The target is a DUF4833 domain-containing protein from unclassified Parabacteroides.

Target sequence: MIKNKISFRPFLSRQRLFVWLLSVLVFLPLNLKGQDNFYPTDNRLFHIERSKNKNLVCYDVRLTDGKFDTKNPLEVYWIDREKTPGKRKGLTAIQRRMAYGYKLITSDNESAEVTLTAYPGRVLTIRKEHDQYVCLIQINNRQAILQSLYVQANPNNSLQVEYVELHGKDRETGEQLTERVATND

Starting minibinder sequence: MSKEELSELVIALLKILRNNKSLSKEDRKAIEDRVIELLEEIMEIKKEEDDDQIINVDDFPVFN

Modelled complex:
Amino acid sequence: MIKNKISFRPFLSRQRLFVWLLSVLVFLPLNLKGQDNFYPTDNRLFHIERSKNKNLVCYDVRLTDGKFDTKNPLEVYWIDREKTPGKRKGLTAIQRRMAYGYKLITSDNESAEVTLTAYPGRVLTIRKEHDQYVCLIQINNRQAILQSLYVQANPNNSLQVEYVELHGKDRETGEQLTERVATND
Amino acid sequence: MSKEELSELVIALLKILRNNKSLSKEDRKAIEDRVIELLEEIMEIKKEEDDDQIINVDDFPVFN
Repeated sequence: MIKNKISFRPFLSRQRLFVWLLSVLVFLPLNLKGQDNFYPTDNRLFHIERSKNKNLVCYDVRLTDGKFDTKNPLEVYWIDREKTPGKRKGLTAIQRRMAYGYKLITSDNESAEVTLTAYPGRVLTIRKEHDQYVCLIQINNRQAILQSLYVQANPNNSLQVEYVELHGKDRETGEQLTERVATND
Repeated sequence: MSKEELSELVIALLKILRNNKSLSKEDRKAIEDRVIELLEEIMEIKKEEDDDQIINVDDFPVFN
């Protein structure tokens, strides 16, 4: 099946796209980047994008009474980008327990180590740096501030992942890092 | 079966897939097909409830 949403993007001519952009600038300072900026909050650590649809799974640091929650350090939820764009929605029990949840490995008053339930091969470290919480992960054998994951499902088996792509910023240099991790199937 | 009972069955089947890497190709496929059937049944129940949850289940239950 040849499906290409990017191909339908070129179906909009450059002139039509240009006119559309000018119209947005004239009537509203609505920033397309703002809507495509994955609805960030002050507590956002990272998000997961998936090949199956536009909906996001967002991971925020959980602060209880302004303090790091050592027992439940992450708040995990959907941001709908299909039916009700921008609305926050809860995970189902299956999604939380088998896919998008996490396992707490260790924690203290200011940091935690977790693994994602569906991707336990990399340890994620949540901690405060420069008055902001970040999520640290190894990308290309370098310590990085995690920004996002992209999950490519197997088009022939919706229960299998073909690869995961890690996106982050090298903690020391600020270099943008990308690593693709394929399954062994 | 209730939504909760269906969900627990799905979770049990996904754990079998995750924990039993020696399953034959045929047995793995049969379990995967059953999981999909159960997820479709859960989706039909949730459609009637009009819940504030995403109904579509993402499908990466096992990754090394």

All structures and binding effects described here are computed, not measured.

## Variant 1: F60->L and F63->W

Q: In the starting design, our first baseline, binder loop residue F60 grazes target M98, A99, Y100 and L159, while F63 rests against target Y119, V161, V164, V181 and T183. What do F60->L and F63->W do together?

A: The pair is predicted to be harmless but no gain, so the baseline stays. L60 meets target I94 and Q95, and W63 meets A118, Y119 and V164. Both positions remain hydrophobic, which may be enough.

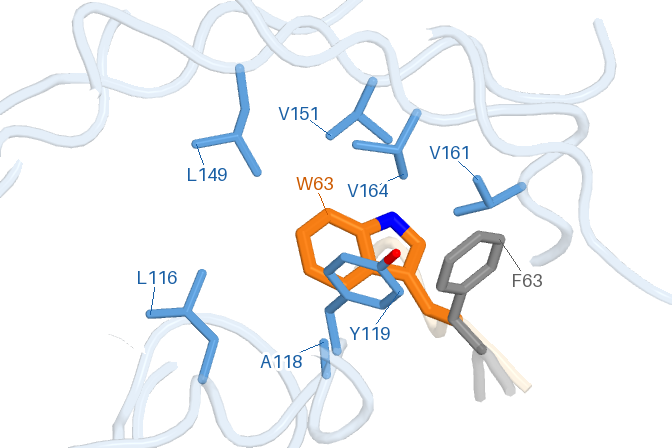
F63->W near target A118, Y119 and V164, with the old side chain gray, the new one orange and target residues blue. Only one of the repeated predictions is pictured each time, with dashes for its possible hydrogen bonds; only those that persist from model to model count as bonds in the text.

## Variant 2: I54->E

Q: Binder loop residue I54 lies against target W78, D80 and K89, and its backbone hydrogen-bonds to Q95. How does I54->E fare?

A: Predicted affinity is about the same, and the baseline stands. E54 only brushes target K89 and Q95. New contacts from the binder's tail to target A118, L159 and V161 may compensate.

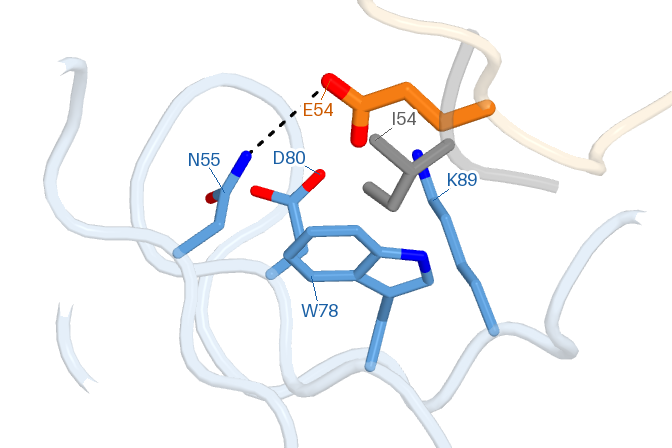
I54->E beside target W78, D80 and K89.

## Variant 3: F63->D

Q: What happens when F63->D replaces the binder ring lying against target Y119 and its neighboring valines?

A: The edit is expected to hurt and is dropped. The binder shifts, and D63 makes only glancing contact with target A118 and T183. A short, charged side chain probably suits this largely nonpolar patch poorly.

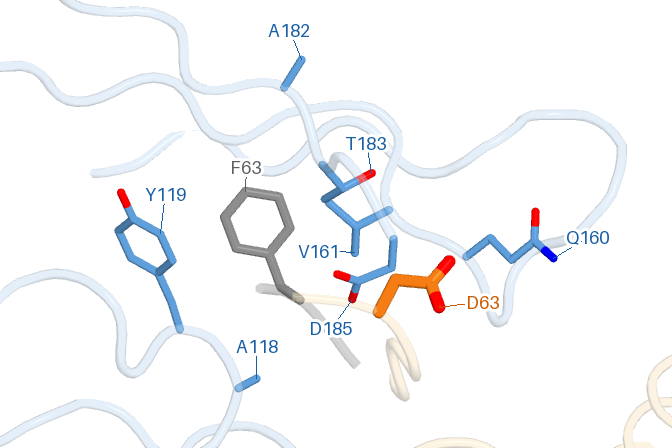
F63->D near target A118, Y119, V161 and T183.

## Variant 4: I54->L and F63->L

Q: Binder I54 sits by target W78, D80 and K89, and F63 on the Y119 patch. What follows from I54->L with F63->L?

A: The variant is predicted to bind about as well and is not adopted. L54 touches target N55, W78 and K89 and keeps the backbone bond to Q95. L63 covers much the same patch as before, suggesting that an aromatic ring is optional there.

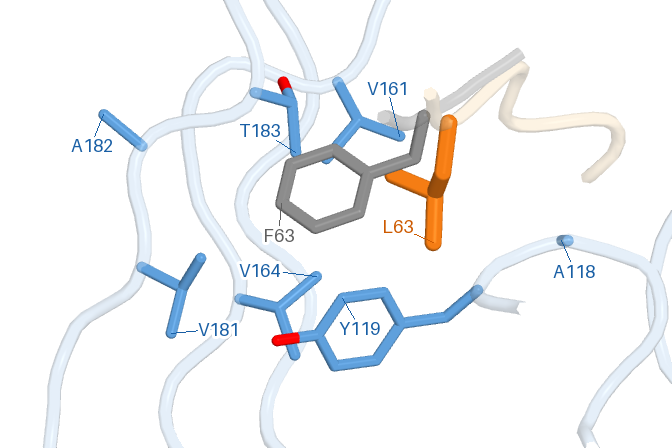
F63->L among target A118, Y119, V161, V164 and T183.

## Variant 5: K46->M

Q: K46, in the binder's second helix, makes only faint contact with target T92. What does K46->M do?

A: It is predicted to be helpful, and this variant becomes the baseline. M46 has no lasting contact with the target, although binder F63 now reaches target A118. The contacts offer no clear explanation for the gain.

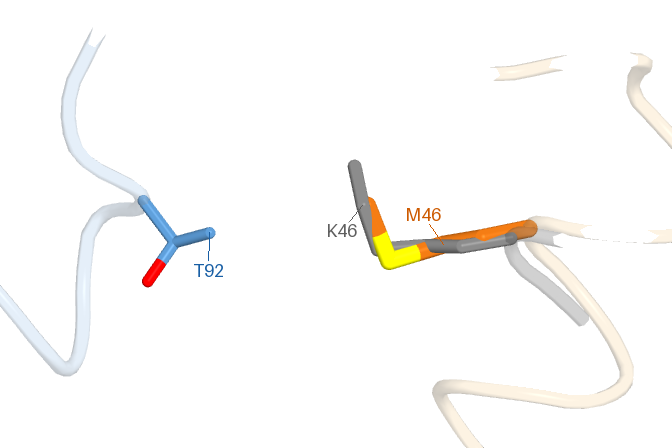
K46->M near target T92.

## Variant 6: E8->V

Q: E8, in the binder's first helix, forms a salt bridge with target R97. How does E8->V fare?

A: Predicted affinity is much lower, so E8 stays. V8 makes no stable target contact. The salt bridge is gone, but that need not be the cause: valine is also a poor helix former and may unsettle this helix.

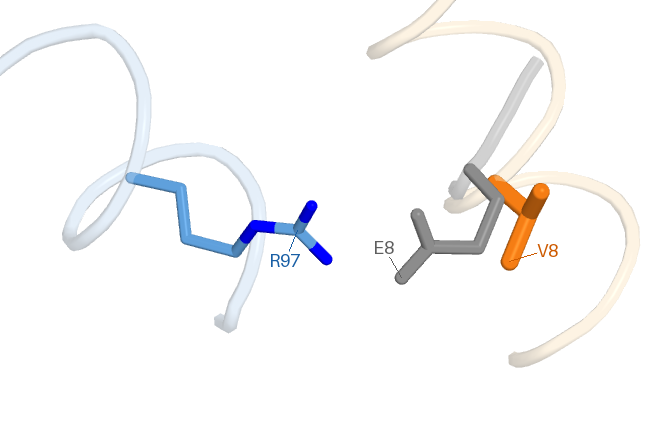
E8->V beside target R97.

## Variant 7: D58->E and F63->V

Q: Binder loop residue D58 touches target K52 and S158, and F63 touches A118, Y119, V161 and V164. What do D58->E and F63->V bring?

A: The variant is predicted to bind better, and both edits enter the baseline. E58 lies along target R50 and K52. It hydrogen-bonds to S51 and to the backbone of K52 and N53, while its own backbone bonds to R50. V63 only skims target A118.

Glutamate's extra reach plausibly lets it engage this polar loop, but neither edit is tested alone, so the credit cannot be divided.

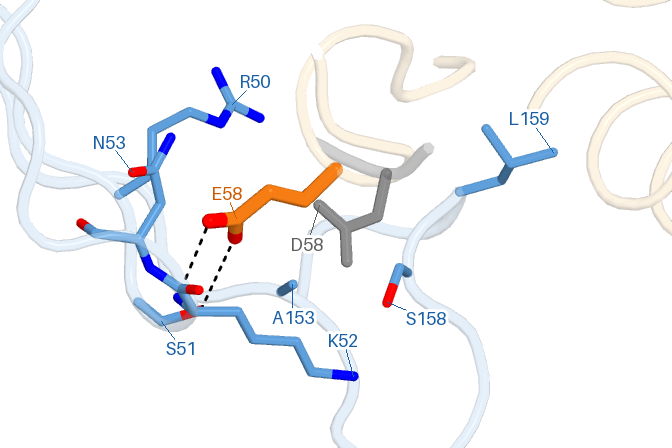
D58->E beside target R50, S51, K52 and N53.

## Variant 8: P61->G

Q: Binder loop residue P61 leans on target V161. What is the effect of P61->G?

A: The edit is expected to help and is carried forward. The backbones of binder G61 and D59 both gain hydrogen bonds to target R50, and binder V62 reaches target T117. Without the proline ring, the loop probably has more freedom to fit around R50.

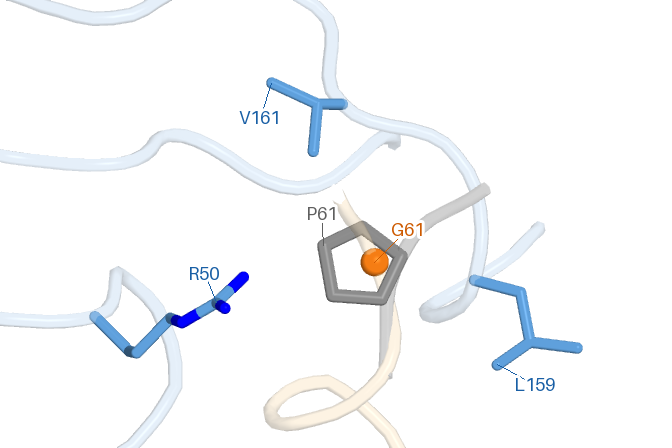
P61->G near target R50, L159 and V161.

## Variant 9: K15->M

Q: K15, in the binder's first helix, sits near the like charge of target R97. What does K15->M change?

A: It is predicted to be harmless, with no benefit, and K15 remains. M15 just grazes target M98. Any repulsion from R97 seems to cost little.

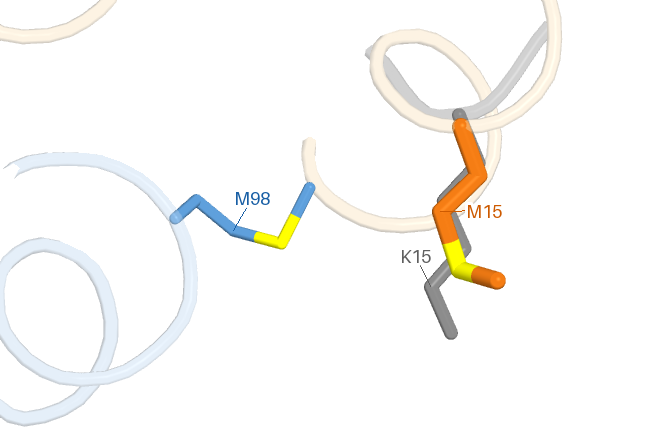
K15->M near target M98.

## Variant 10: I54->P

Q: Binder I54 now contacts target N55, W78, D80 and K89, with its backbone bonded to Q95. How does I54->P compare?

A: Predicted affinity hardly moves, leaving the baseline in place. P54 keeps all of these contacts except D80. With glutamate and leucine also tolerated, this position appears undemanding.

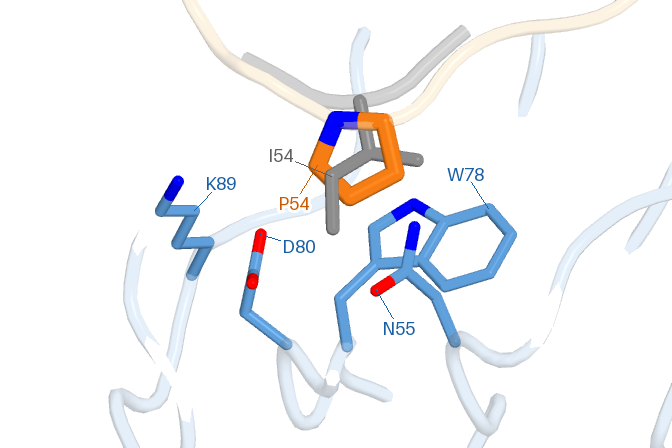
I54->P beside target N55, W78, D80 and K89.

## Variant 11: F60->K

Q: In the current baseline, binder F60 nestles against I94, Q95, M98 and A99 of a target helix. What does F60->K do?

A: It is predicted to be very harmful and is discarded. The modelling finds no reliable placement for the binder, so new contacts cannot be described. Since leucine was tolerated in variant 1, the likely problem is a charge on a mostly nonpolar surface.

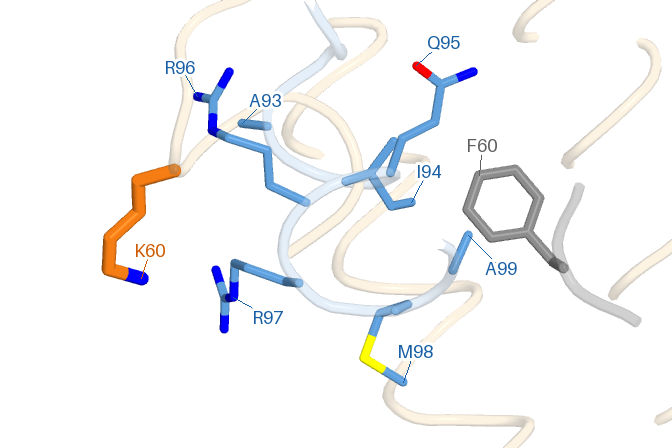
F60->K near target I94, Q95, M98 and A99, with the variant laid onto the baseline's pose.

## Variant 12: E58->R

Q: Binder E58 hydrogen-bonds along the target stretch from R50 to N53. What comes of E58->R?

A: The variant is predicted to bind far worse, so E58 is retained. R58 loses those bonds and rests on target S158, while binder V57 loses touch with target S158 and L159. Arginine cannot accept hydrogen bonds as a carboxylate does, and target R50 and K52 probably repel it.

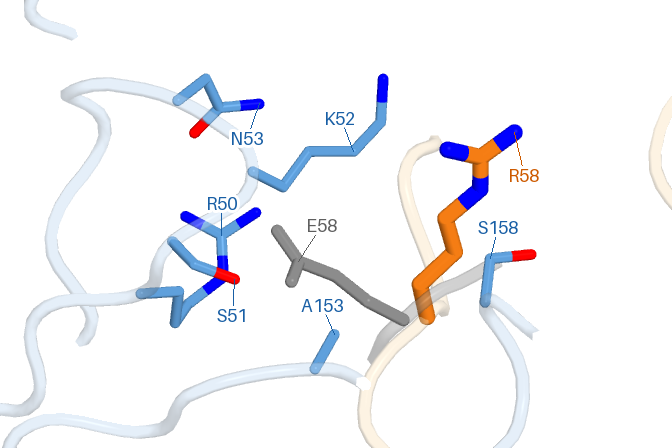
E58->R near target R50, S51, K52, N53 and S158.

## Variant 13: I11->V

Q: I11, in the binder's first helix, presses against target I94, R97 and M98. How does I11->V fare?

A: The edit is expected neither to help nor to hurt, and the baseline is unchanged. V11 reaches the same target residues, so a slightly smaller hydrophobic side chain seems sufficient.

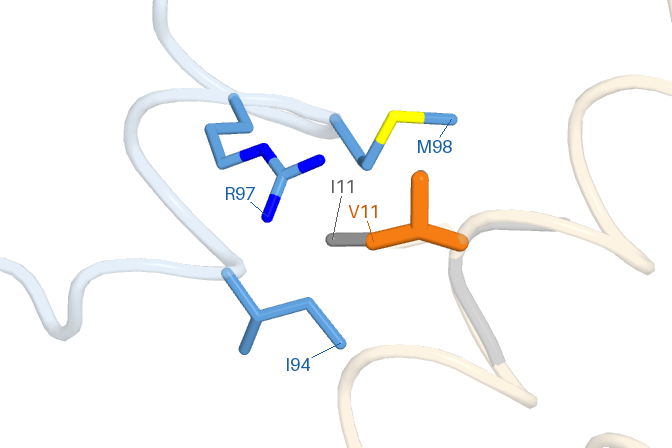
I11->V against target I94, R97 and M98.

## Variant 14: V10->A and E58->R

Q: V10, in the binder's first helix, touches target I94, and E58 holds the target's R50 to N53 stretch. What happens with V10->A and E58->R combined?

A: Predicted affinity falls sharply, and neither edit is kept. The binder changes position, A10 scarcely reaches target I94, and R58 again rests on S158. E58->R alone causes a large predicted loss, so it probably accounts for this one.

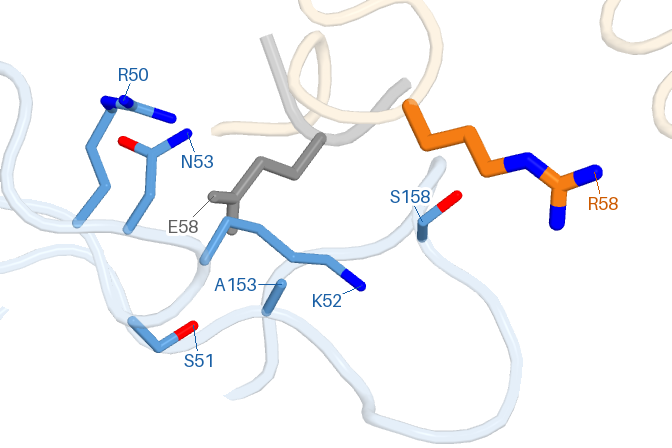
E58->R by target R50, S51, K52, N53 and S158.

## Variant 15: E8->R and V10->A

Q: Binder E8 pairs with target R97, and V10 sits against target I94. What do E8->R and V10->A do together?

A: They are predicted to be harmless but bring no gain, so the baseline holds. R8 has no persistent target contact, A10 only brushes target I94, and binder D52 gains a salt bridge to target K87.

The bridge to R97 therefore looks dispensable, at least in this baseline. Arginine, like glutamate, suits a helix, which fits the idea that valine's trouble in variant 6 is structural, though this remains an inference.

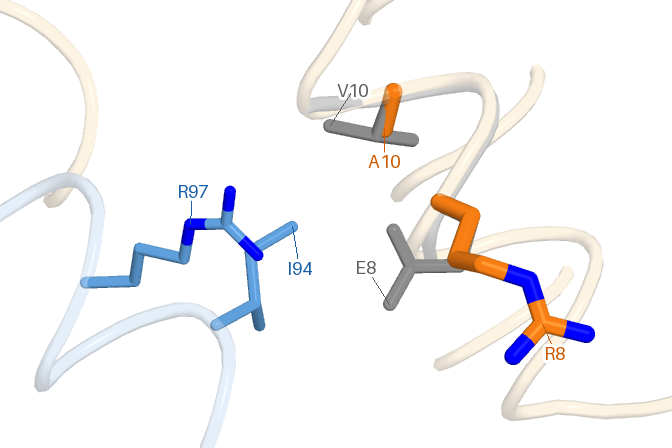
E8->R and V10->A near target R97 and I94.

## The resulting design

The best design is variant 8, carrying K46->M, D58->E, P61->G and F63->V. It is predicted to bind far better than the start, with a confidently modelled interface.

Final sequence: MSKEELSELVIALLKILRNNKSLSKEDRKAIEDRVIELLEEIMEIMKEEDDDQIINVEDFGVVN

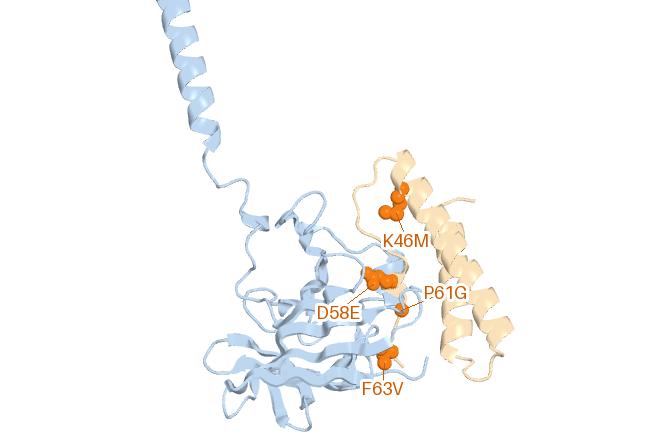
The final complex, with the target pale blue, the binder pale orange and side chains that differ from the start as orange spheres.

## What this target wants

The predictions favor a binder loop with glutamate at 58, bonding to the target's R50 to N53 stretch, and glycine at 61, whose backbone meets target R50. They also favor a hydrophobic residue at 60 against target I94, Q95, M98 and A99. Binder position 63, near target A118 and Y119, accepts nonpolar side chains of varied size.

The binder's helices supply further nonpolar contacts: I11 and L14 on target M98, and V35 and I36 on target L159. Of these, only 11 is varied, and valine serves there too. Methionine is favored over lysine at 46 for unclear reasons, while binder positions 10, 15 and 54 appear tolerant.

The predictions argue most strongly against arginine at 58, lysine at 60 and valine at 8 of the binder, and also against aspartate at 63.